Scientist: The target is a sunflower (Helianthus annuus) protein of the tetratricopeptide-like helical domain superfamily: MVAPIRHVRRCLSYLMINKAEEALRDAMQAQIINPEWSLAFYLQTAALLSLGILDKDAHEMLEDAIFLDSQRKIHWYA

The starting nanobody, numbered sequentially along its chain, is: QVQLVESGGGLVQAGGSLRLSCAASGFTSSISQLYWYRQAPGKEREWVAAIIHIVDLAEYADSVKGRFTISRDNAKNTVYLQMNSLKPEDTAVYYCYVPRRGHYWGQGTQVTVSA

Predicted starting complex, target first:
């Protein structure tokens, strides 16, 4: 739980095998560790879309991720 | 405009129970996810519980599993944290947090658990 990148990797793996609920749990854990991390919001968005249940909520979550990007400089693993 | 208001904190003896509420107002749409965090004096804020209401997903920190239950009242846009079997280690200020639209934090409610 201290290493959010592990959750990101597992979330992506779960999405690749259509385990979207498991992916969502890992994306939530990444956000819990770093609440202002836009990547965690993008991953939650992807998982919600894969579930097909939350189109409205997924759209709003994507907007939140874009808002976070606009509020701070993005570090693409530099 | 947008507000999160925690309530239900107080002083309770070990083994007792409290129910915290987080009332959300001013949001343009229903809140689909909400997090509880807590912070004890001199310690870093730590996550306690989370709910994503629309998929009925609730997650808990290991330290509170089996004792705390997070729930939502769909009609009132209010999220609850039922805290049972309280321990002195649960003493903290409890905050609700909504990650939507710029990260909204409540002002916190104090929970004190005495021996």
């Amino acid at each position: 739980m201290v290493a959010p990148i592990r959750h990101v990797r597992r979330c992506l793996s779960y999405l690749m095998i259509n385990k979207a609920e498991e992916a969502l749990r890992d994306a939530m854990q990444a956000q819990i560790i770093n609440p202002e991390w836009s990547l965690a919001f993008y991953l939650q968005t992807a998982a919600l879309l894969s579930l097909g249940i939350l189109d409205k909520d997924a759209h709003e979550m994507l907007e939140d991720a874009i808002f976070l990007d606009s509020q701070r400089k993005i570090h693409w693993y530099a | 405009q947008v507000q999160l208001v925690e309530s239900g904190g107080g002083l309770v003896q070990a083994g007792g129970s409290l129910r915290l509420s987080c009332a959300a107002s001013g949001f343009t749409s229903s809140i689909s996810q909400l997090y509880w965090y807590r912070q004890a004096p001199g310690k870093e804020r730590e996550w306690v519980a989370a709910i994503i209401h629309i998929v009925d997903l609730a997650e808990y920190a290991d330290s509170v599993k089996g004792r705390f239950t997070i729930s939502r009242d769909n009609a009132k846009n209010t999220v609850y944290l039922q805290m049972n079997s309280l321990k002195p280690e649960d003493t903290a200020v409890y905050y609700c947090y909504v990650p939507r639209r710029g990260h909204y934090w409540g002002q916190g409610t104090q929970v004190t658990v005495s021996a």

All structures and binding changes here are computed predictions, not laboratory measurements.

Does H53→R strengthen the binder's hold on the target?

Colleague: No, predicted binding stays roughly where it was. In CDR2, H53 has no stable contact, while arginine forms a salt bridge with target D57. An exposed charge pair may barely repay the cost of shedding water. The starting design remains the parent sequence.

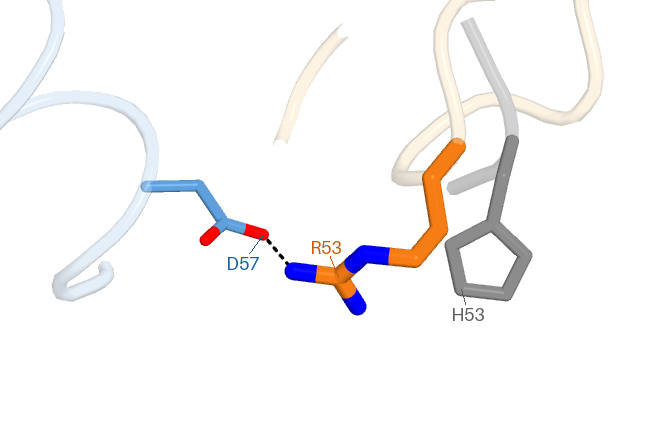
H53→R near target D57, with the old side chain gray, the new one orange and target residues blue. Here and below, any dashes link polar atoms that lie close in one sampled model; the text goes by what most predictions agree on, which may be fewer bonds.

Scientist: What is the net effect of S32→K/Q33→L/I54→L/V55→Y?

Colleague: No net effect is predicted. In CDR1, K32 rests against target D57 as serine did, and position 33 still only grazes the surface. In CDR2, L54 and Y55 turn glancing contacts into packing against target I53 and L51, but binder L57 trades target L24 and M28 for E21. Gains and losses may cancel, and the edits are dropped.

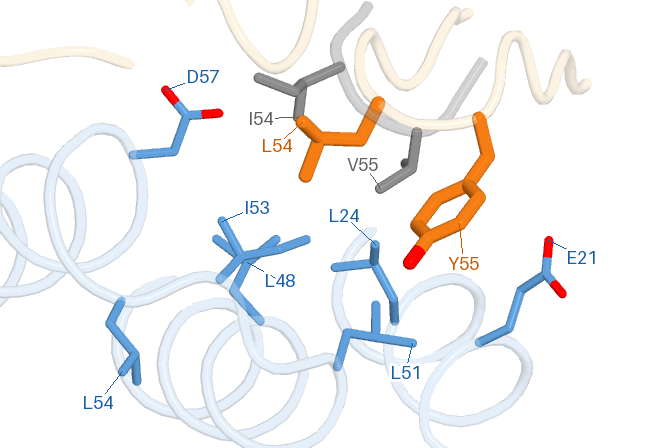
I54→L and V55→Y near target L24, L51, I53 and D57.

Scientist: Does Q33→T/I54→M/Y97→I/R101→N disrupt association with the target?

Colleague: No, modelled association is essentially unaffected. T33 stays marginal and M54 settles against target I53. In CDR3, I97 loses tyrosine's packing and backbone hydrogen bond at target P35, but binder H103 takes over both. N101 exchanges a salt bridge with target E63 for a backbone hydrogen bond to D64. This looks like compensation, and the parent sequence stays.

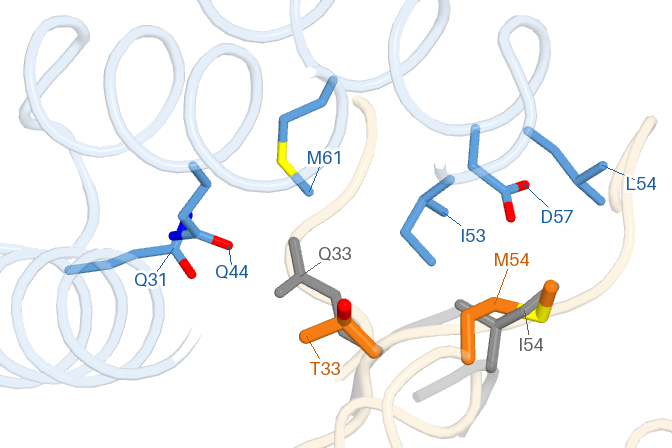
I54→M and Q33→T near target Q31, Q44, I53 and M61.

Scientist: Say whether P99→F raises binding.

Colleague: It does, by a large predicted margin. Proline in CDR3 lies against target Q31 and F41. Phenylalanine keeps F41 and reaches D64, F67 and L68, probably burying its ring among the aromatic and aliphatic side chains of these helices. Some contacts shift elsewhere, including the loss of binder Y37's hydrogen bond to the target I32 backbone. This variant becomes the parent sequence.

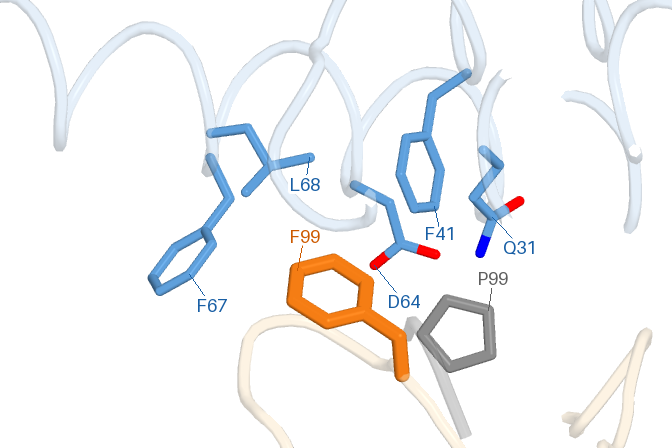
P99→F among target Q31, F41, D64, F67 and L68.

Scientist: Which direction does binding move with S32→Y/L57→Y/F99→R/G102→Q?

Colleague: Downward, in the prediction. Y32 gains packing on target D57 and M61, but Y57 keeps only target R25, losing E21 and L24, and Q102 finds no lasting partner. R99 retains target F41 and L68 but gives up D64 and F67. A charge in that greasy patch is a plausible cost, though the edits cannot be separated. None is kept.

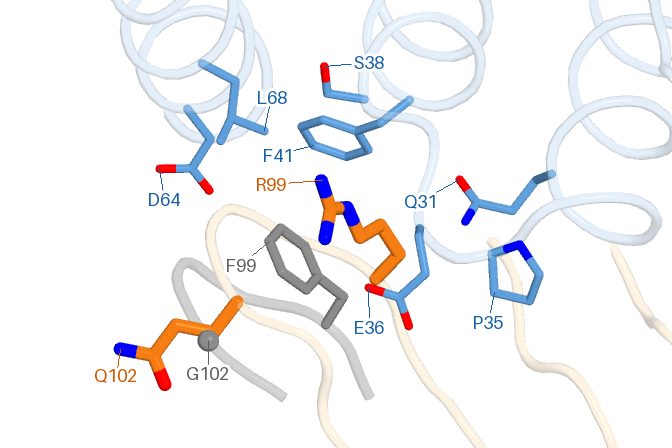
F99→R and G102→Q near target S38, F41, D64 and L68.

Scientist: Summarise the binding consequence of S29→Q/L57→R/F99→Y/R100→K.

Colleague: Greatly reduced predicted binding. Q29 lies against target E60 as serine did. R57 swaps leucine's packing for a salt bridge to target E21, and K100 pairs with target E60 as well as arginine's partner, D64. Y99 hydrogen-bonds to target S38 but leaves D64 and F67. The new polar contacts seem not to replace the lost packing, and the variant is set aside.

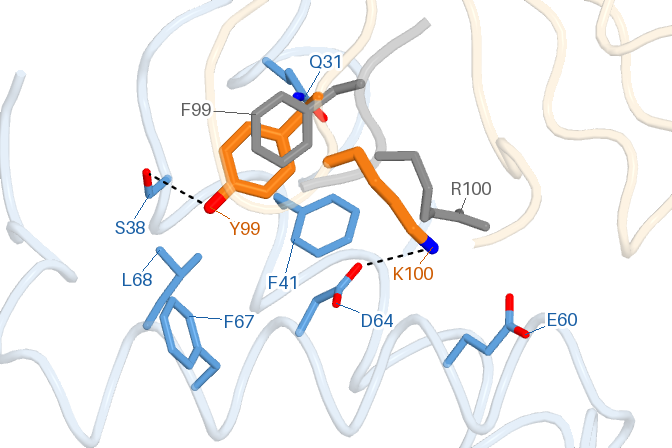
F99→Y and R100→K near target S38, F41, E60, D64 and F67.

Scientist: Does S29→G/L57→W/R101→Q/G102→F strengthen the binder's hold?

Colleague: No, predicted binding gets much weaker. G29 nearly loses target E60, while W57 covers the same residues as leucine. Q101 gives up arginine's salt bridges to target E60 and D64 and its packing on E63. F102 now lies against target F67, which binder F99 loses, so the new ring may compete with the existing one. The parent sequence stands.

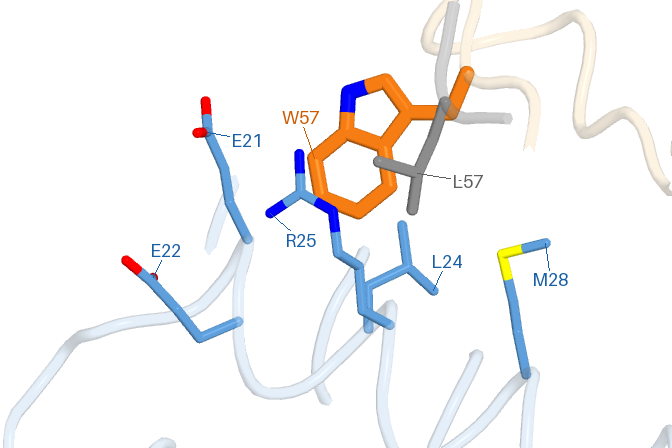
L57→W beside target E21, L24, R25 and M28.

Scientist: What is the net effect on binding of R101→F?

Colleague: The prediction shows no net effect. Phenylalanine loses the salt bridges to target E60 and D64, but keeps the packing on E63 and F67 and the backbone hydrogen bond to D64. Binder R100 picks up salt bridges to E60 and E63, which may be why the charge at 101 is dispensable. The edit is not carried forward.

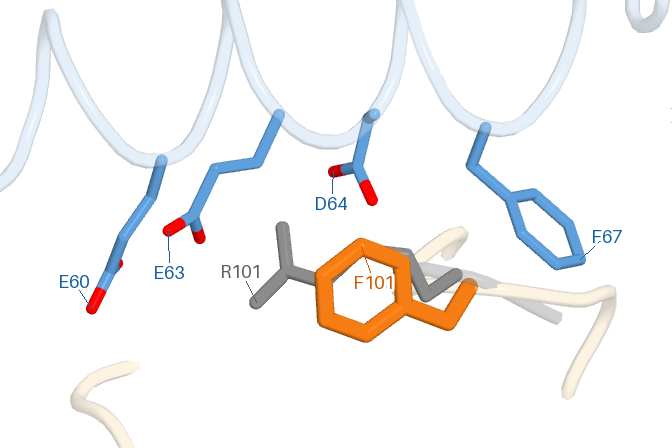
R101→F beside target E60, E63, D64 and F67.

Scientist: Does F99→I disrupt association?

Colleague: Yes, modelled association is weakened. Isoleucine touches target P35 and F41 but no longer reaches D64, F67 or L68. Being hydrophobic is apparently not enough without the ring's length and flat shape. F99 stays.

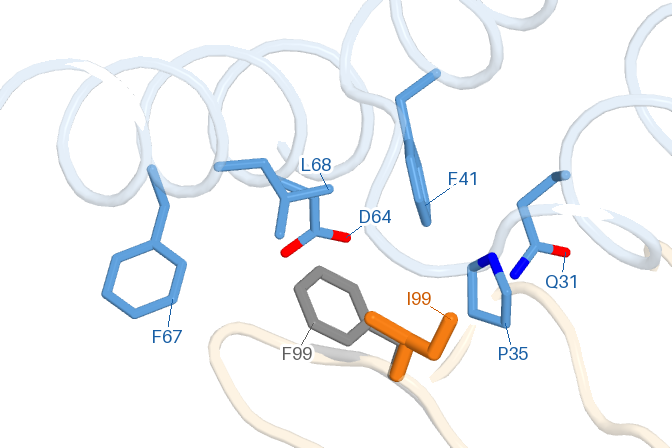
F99→I near target P35, F41, D64, F67 and L68.

Scientist: Say whether F99→Y alone raises binding.

Colleague: It doesn't; it lowers predicted binding sharply. Tyrosine keeps target F41, D64 and L68 but loses F67, and binder R101 lets go of target E60 as R100 takes it up. The added hydroxyl may be crowded or costly to bury, though these modest contact changes don't fully explain so large a drop. We keep phenylalanine.

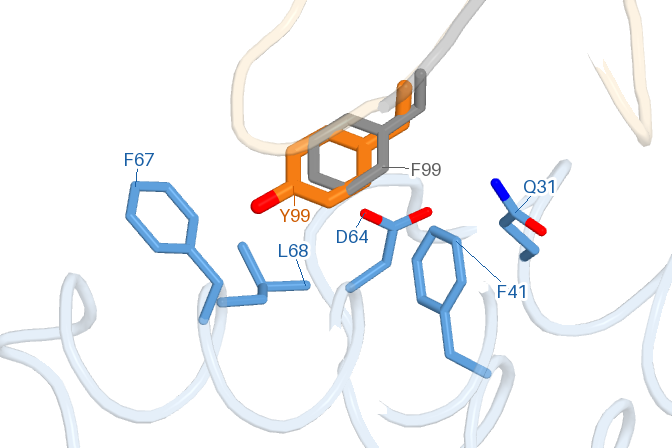
F99→Y among target F41, D64, F67 and L68.

Scientist: Which way does binding move with R100→G?

Colleague: Steeply downward, as modelled. Arginine's salt bridge to target D64 disappears, and glycine only brushes D64 and L68. Farther away, binder E59 loses target R25 and Q29. Removing a positive charge beside an acidic helix probably hurts, and glycine may also loosen CDR3. R100 is retained.

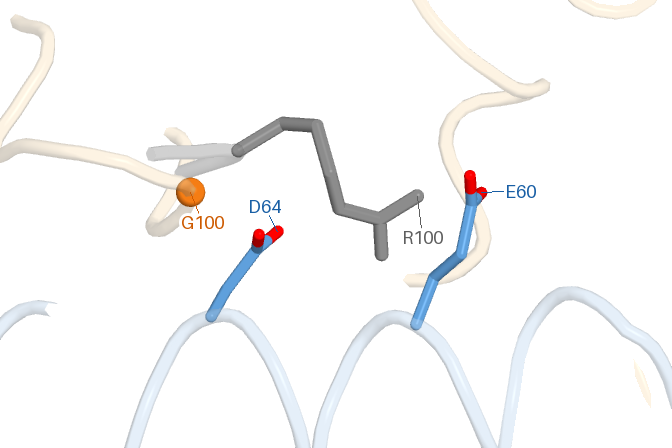
R100→G near target E60 and D64.

Scientist: Summarise the consequence of I52→V/D56→G/R101→Y/H103→Q.

Colleague: Enhanced predicted binding, making this the parent sequence. Y101 loses arginine's salt bridges but still lies against target E63 and F67 and adds a hydrogen bond to E63, while binder R100 now pairs with E60, E63 and D64. V52 keeps target M28 but loses L24, position 56 has no stable contact either way, and Q103 loses histidine's hydrogen bond to target E36. The contacts don't reveal which edit supplies the gain.

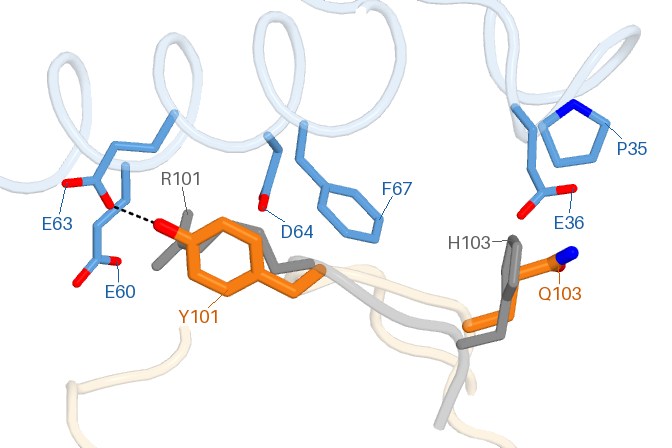
R101→Y and H103→Q near target P35, E36, E63, D64 and F67.

Scientist: Does Y97→W strengthen the hold on the target?

Colleague: No, binding is predicted to weaken. Both rings only skim target Q31 and P35, so the contacts offer little explanation. The bulkier tryptophan may disturb the base of CDR3. Y97 stays.

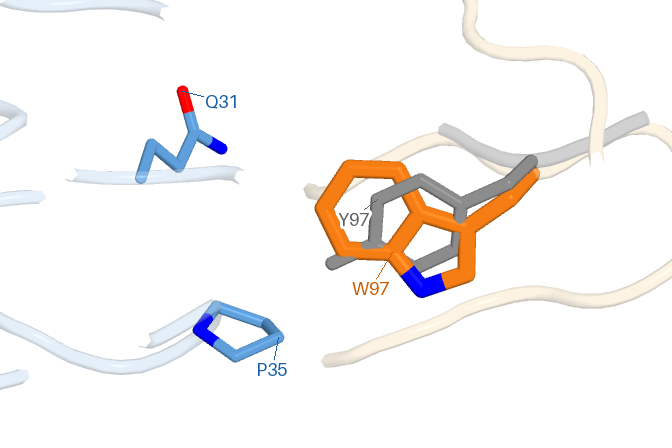
Y97→W near target Q31 and P35.

Scientist: What is the net effect of Y101→T?

Colleague: A net loss in predicted binding. Threonine keeps the backbone hydrogen bond to target D64 and contact with F67, but loses both the packing and the hydrogen bond at E63. In this parent sequence, a short side chain seems to cover too little of the helix, and the edit is dropped.

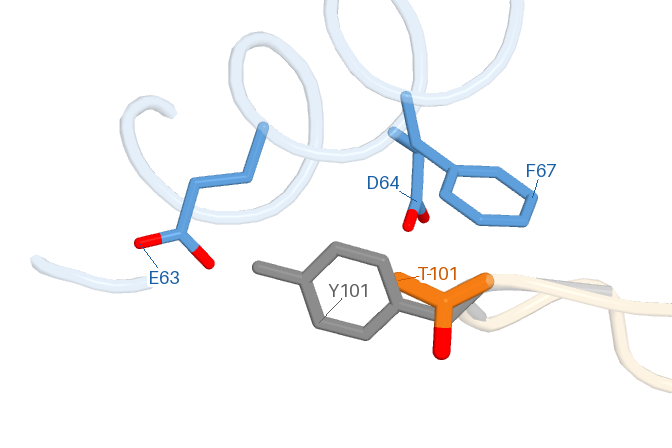
Y101→T beside target E63, D64 and F67.

Scientist: Does Y101→F disrupt association?

Colleague: No, computed association is about the same. The hydrogen bond to target E63 goes, but the ring still lies against E63 and F67. Compared with threonine, this suggests that packing matters more here than the hydroxyl. The parent sequence keeps Y101.

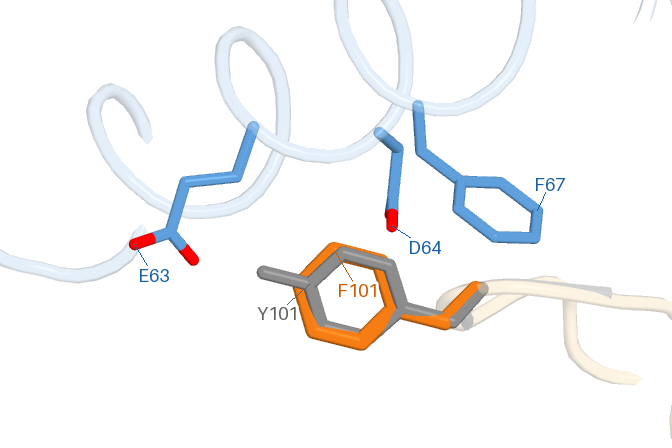
Y101→F beside target E63, D64 and F67.

Scientist: Say whether S29→A/I54→L/F99→S/R100→S raises binding.

Colleague: It doesn't; predicted binding falls a long way. A29 loses serine's hydrogen bond to target E60, and L54 retreats from target I53 and D57. S99 keeps target F41 but leaves F67 and L68, and S100 forfeits arginine's salt bridges. The new serines hydrogen-bond to target D64 and E60, apparently a poor exchange. That fits the single edits at 99 and 100, though the other edits may contribute. None is kept.

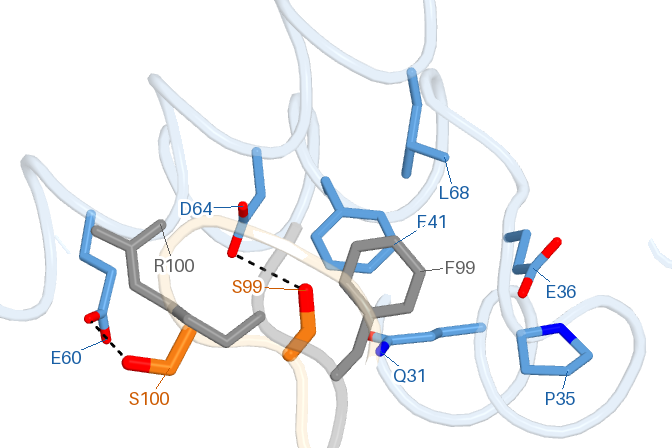
F99→S and R100→S near target F41, E60, D64 and L68.

Scientist: Which direction does binding move with S30→A?

Colleague: Nowhere; the prediction stays flat. This CDR1 serine only grazes target K56 and E60, and alanine grazes K56, so the hydroxyl seems to contribute little. The parent sequence is unchanged.

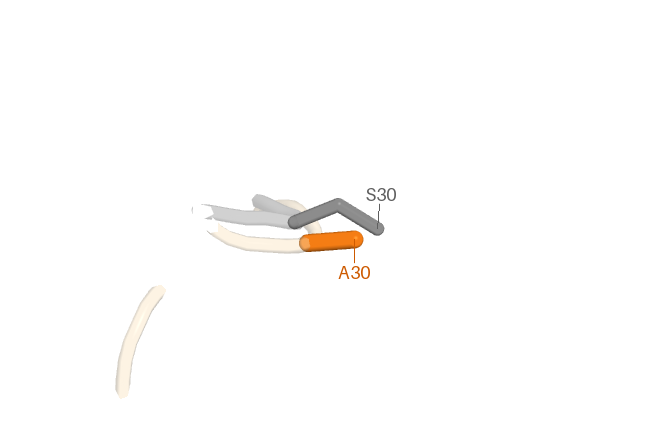
S30→A, with no target residue close enough to be drawn.

Scientist: Which design is best overall?

Colleague: The one carrying I52→V/D56→G/P99→F/R101→Y/H103→Q. Its predicted binding is far better than the starting design's, with moderate confidence in the modelled interface.

Its sequence is: QVQLVESGGGLVQAGGSLRLSCAASGFTSSISQLYWYRQAPGKEREWVAAIVHIVGLAEYADSVKGRFTISRDNAKNTVYLQMNSLKPEDTAVYYCYVFRYGQYWGQGTQVTVSA

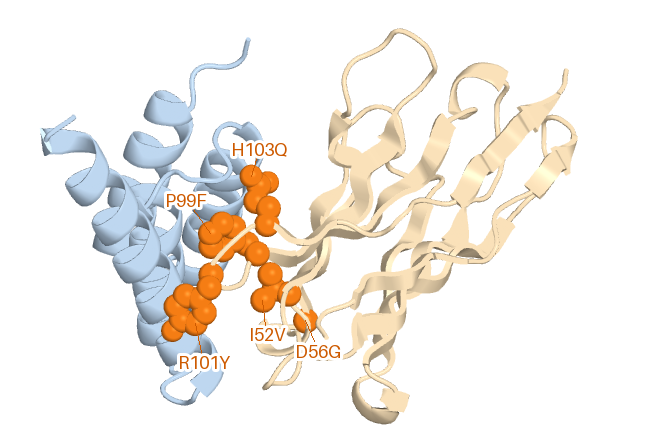
The whole final complex, with the target pale blue, the binder pale orange and side chains that differ from the start as orange spheres.

Scientist: What does this target want from a binder?

Colleague: The predictions chiefly favor three neighbouring CDR3 residues. Binder position 99 does best with phenylalanine against target F41, F67 and L68. Position 100 favors arginine facing the acidic E60, E63 and D64. Position 101 favors a large side chain lying across target E63 and F67: tyrosine and phenylalanine do equally well, and arginine matches phenylalanine in an earlier parent sequence.

Around that core, binder V52, I54, V55 and L57 cover a hydrophobic stretch including target L24, M28, L51 and I53, while Y35 and W47 rest on target I32. Binder E59 pairs with target R25, and S29, Q33 and Y35 hydrogen-bond to target E60, Q44 and Q31. These supporting roles come from modelled contacts and are not isolated by single edits.

The predictions argue against tyrosine or isoleucine at binder position 99, glycine at 100, threonine at 101 and tryptophan at 97. They also suggest that an extra salt bridge or hydrogen bond need not help, especially when it costs close hydrophobic packing.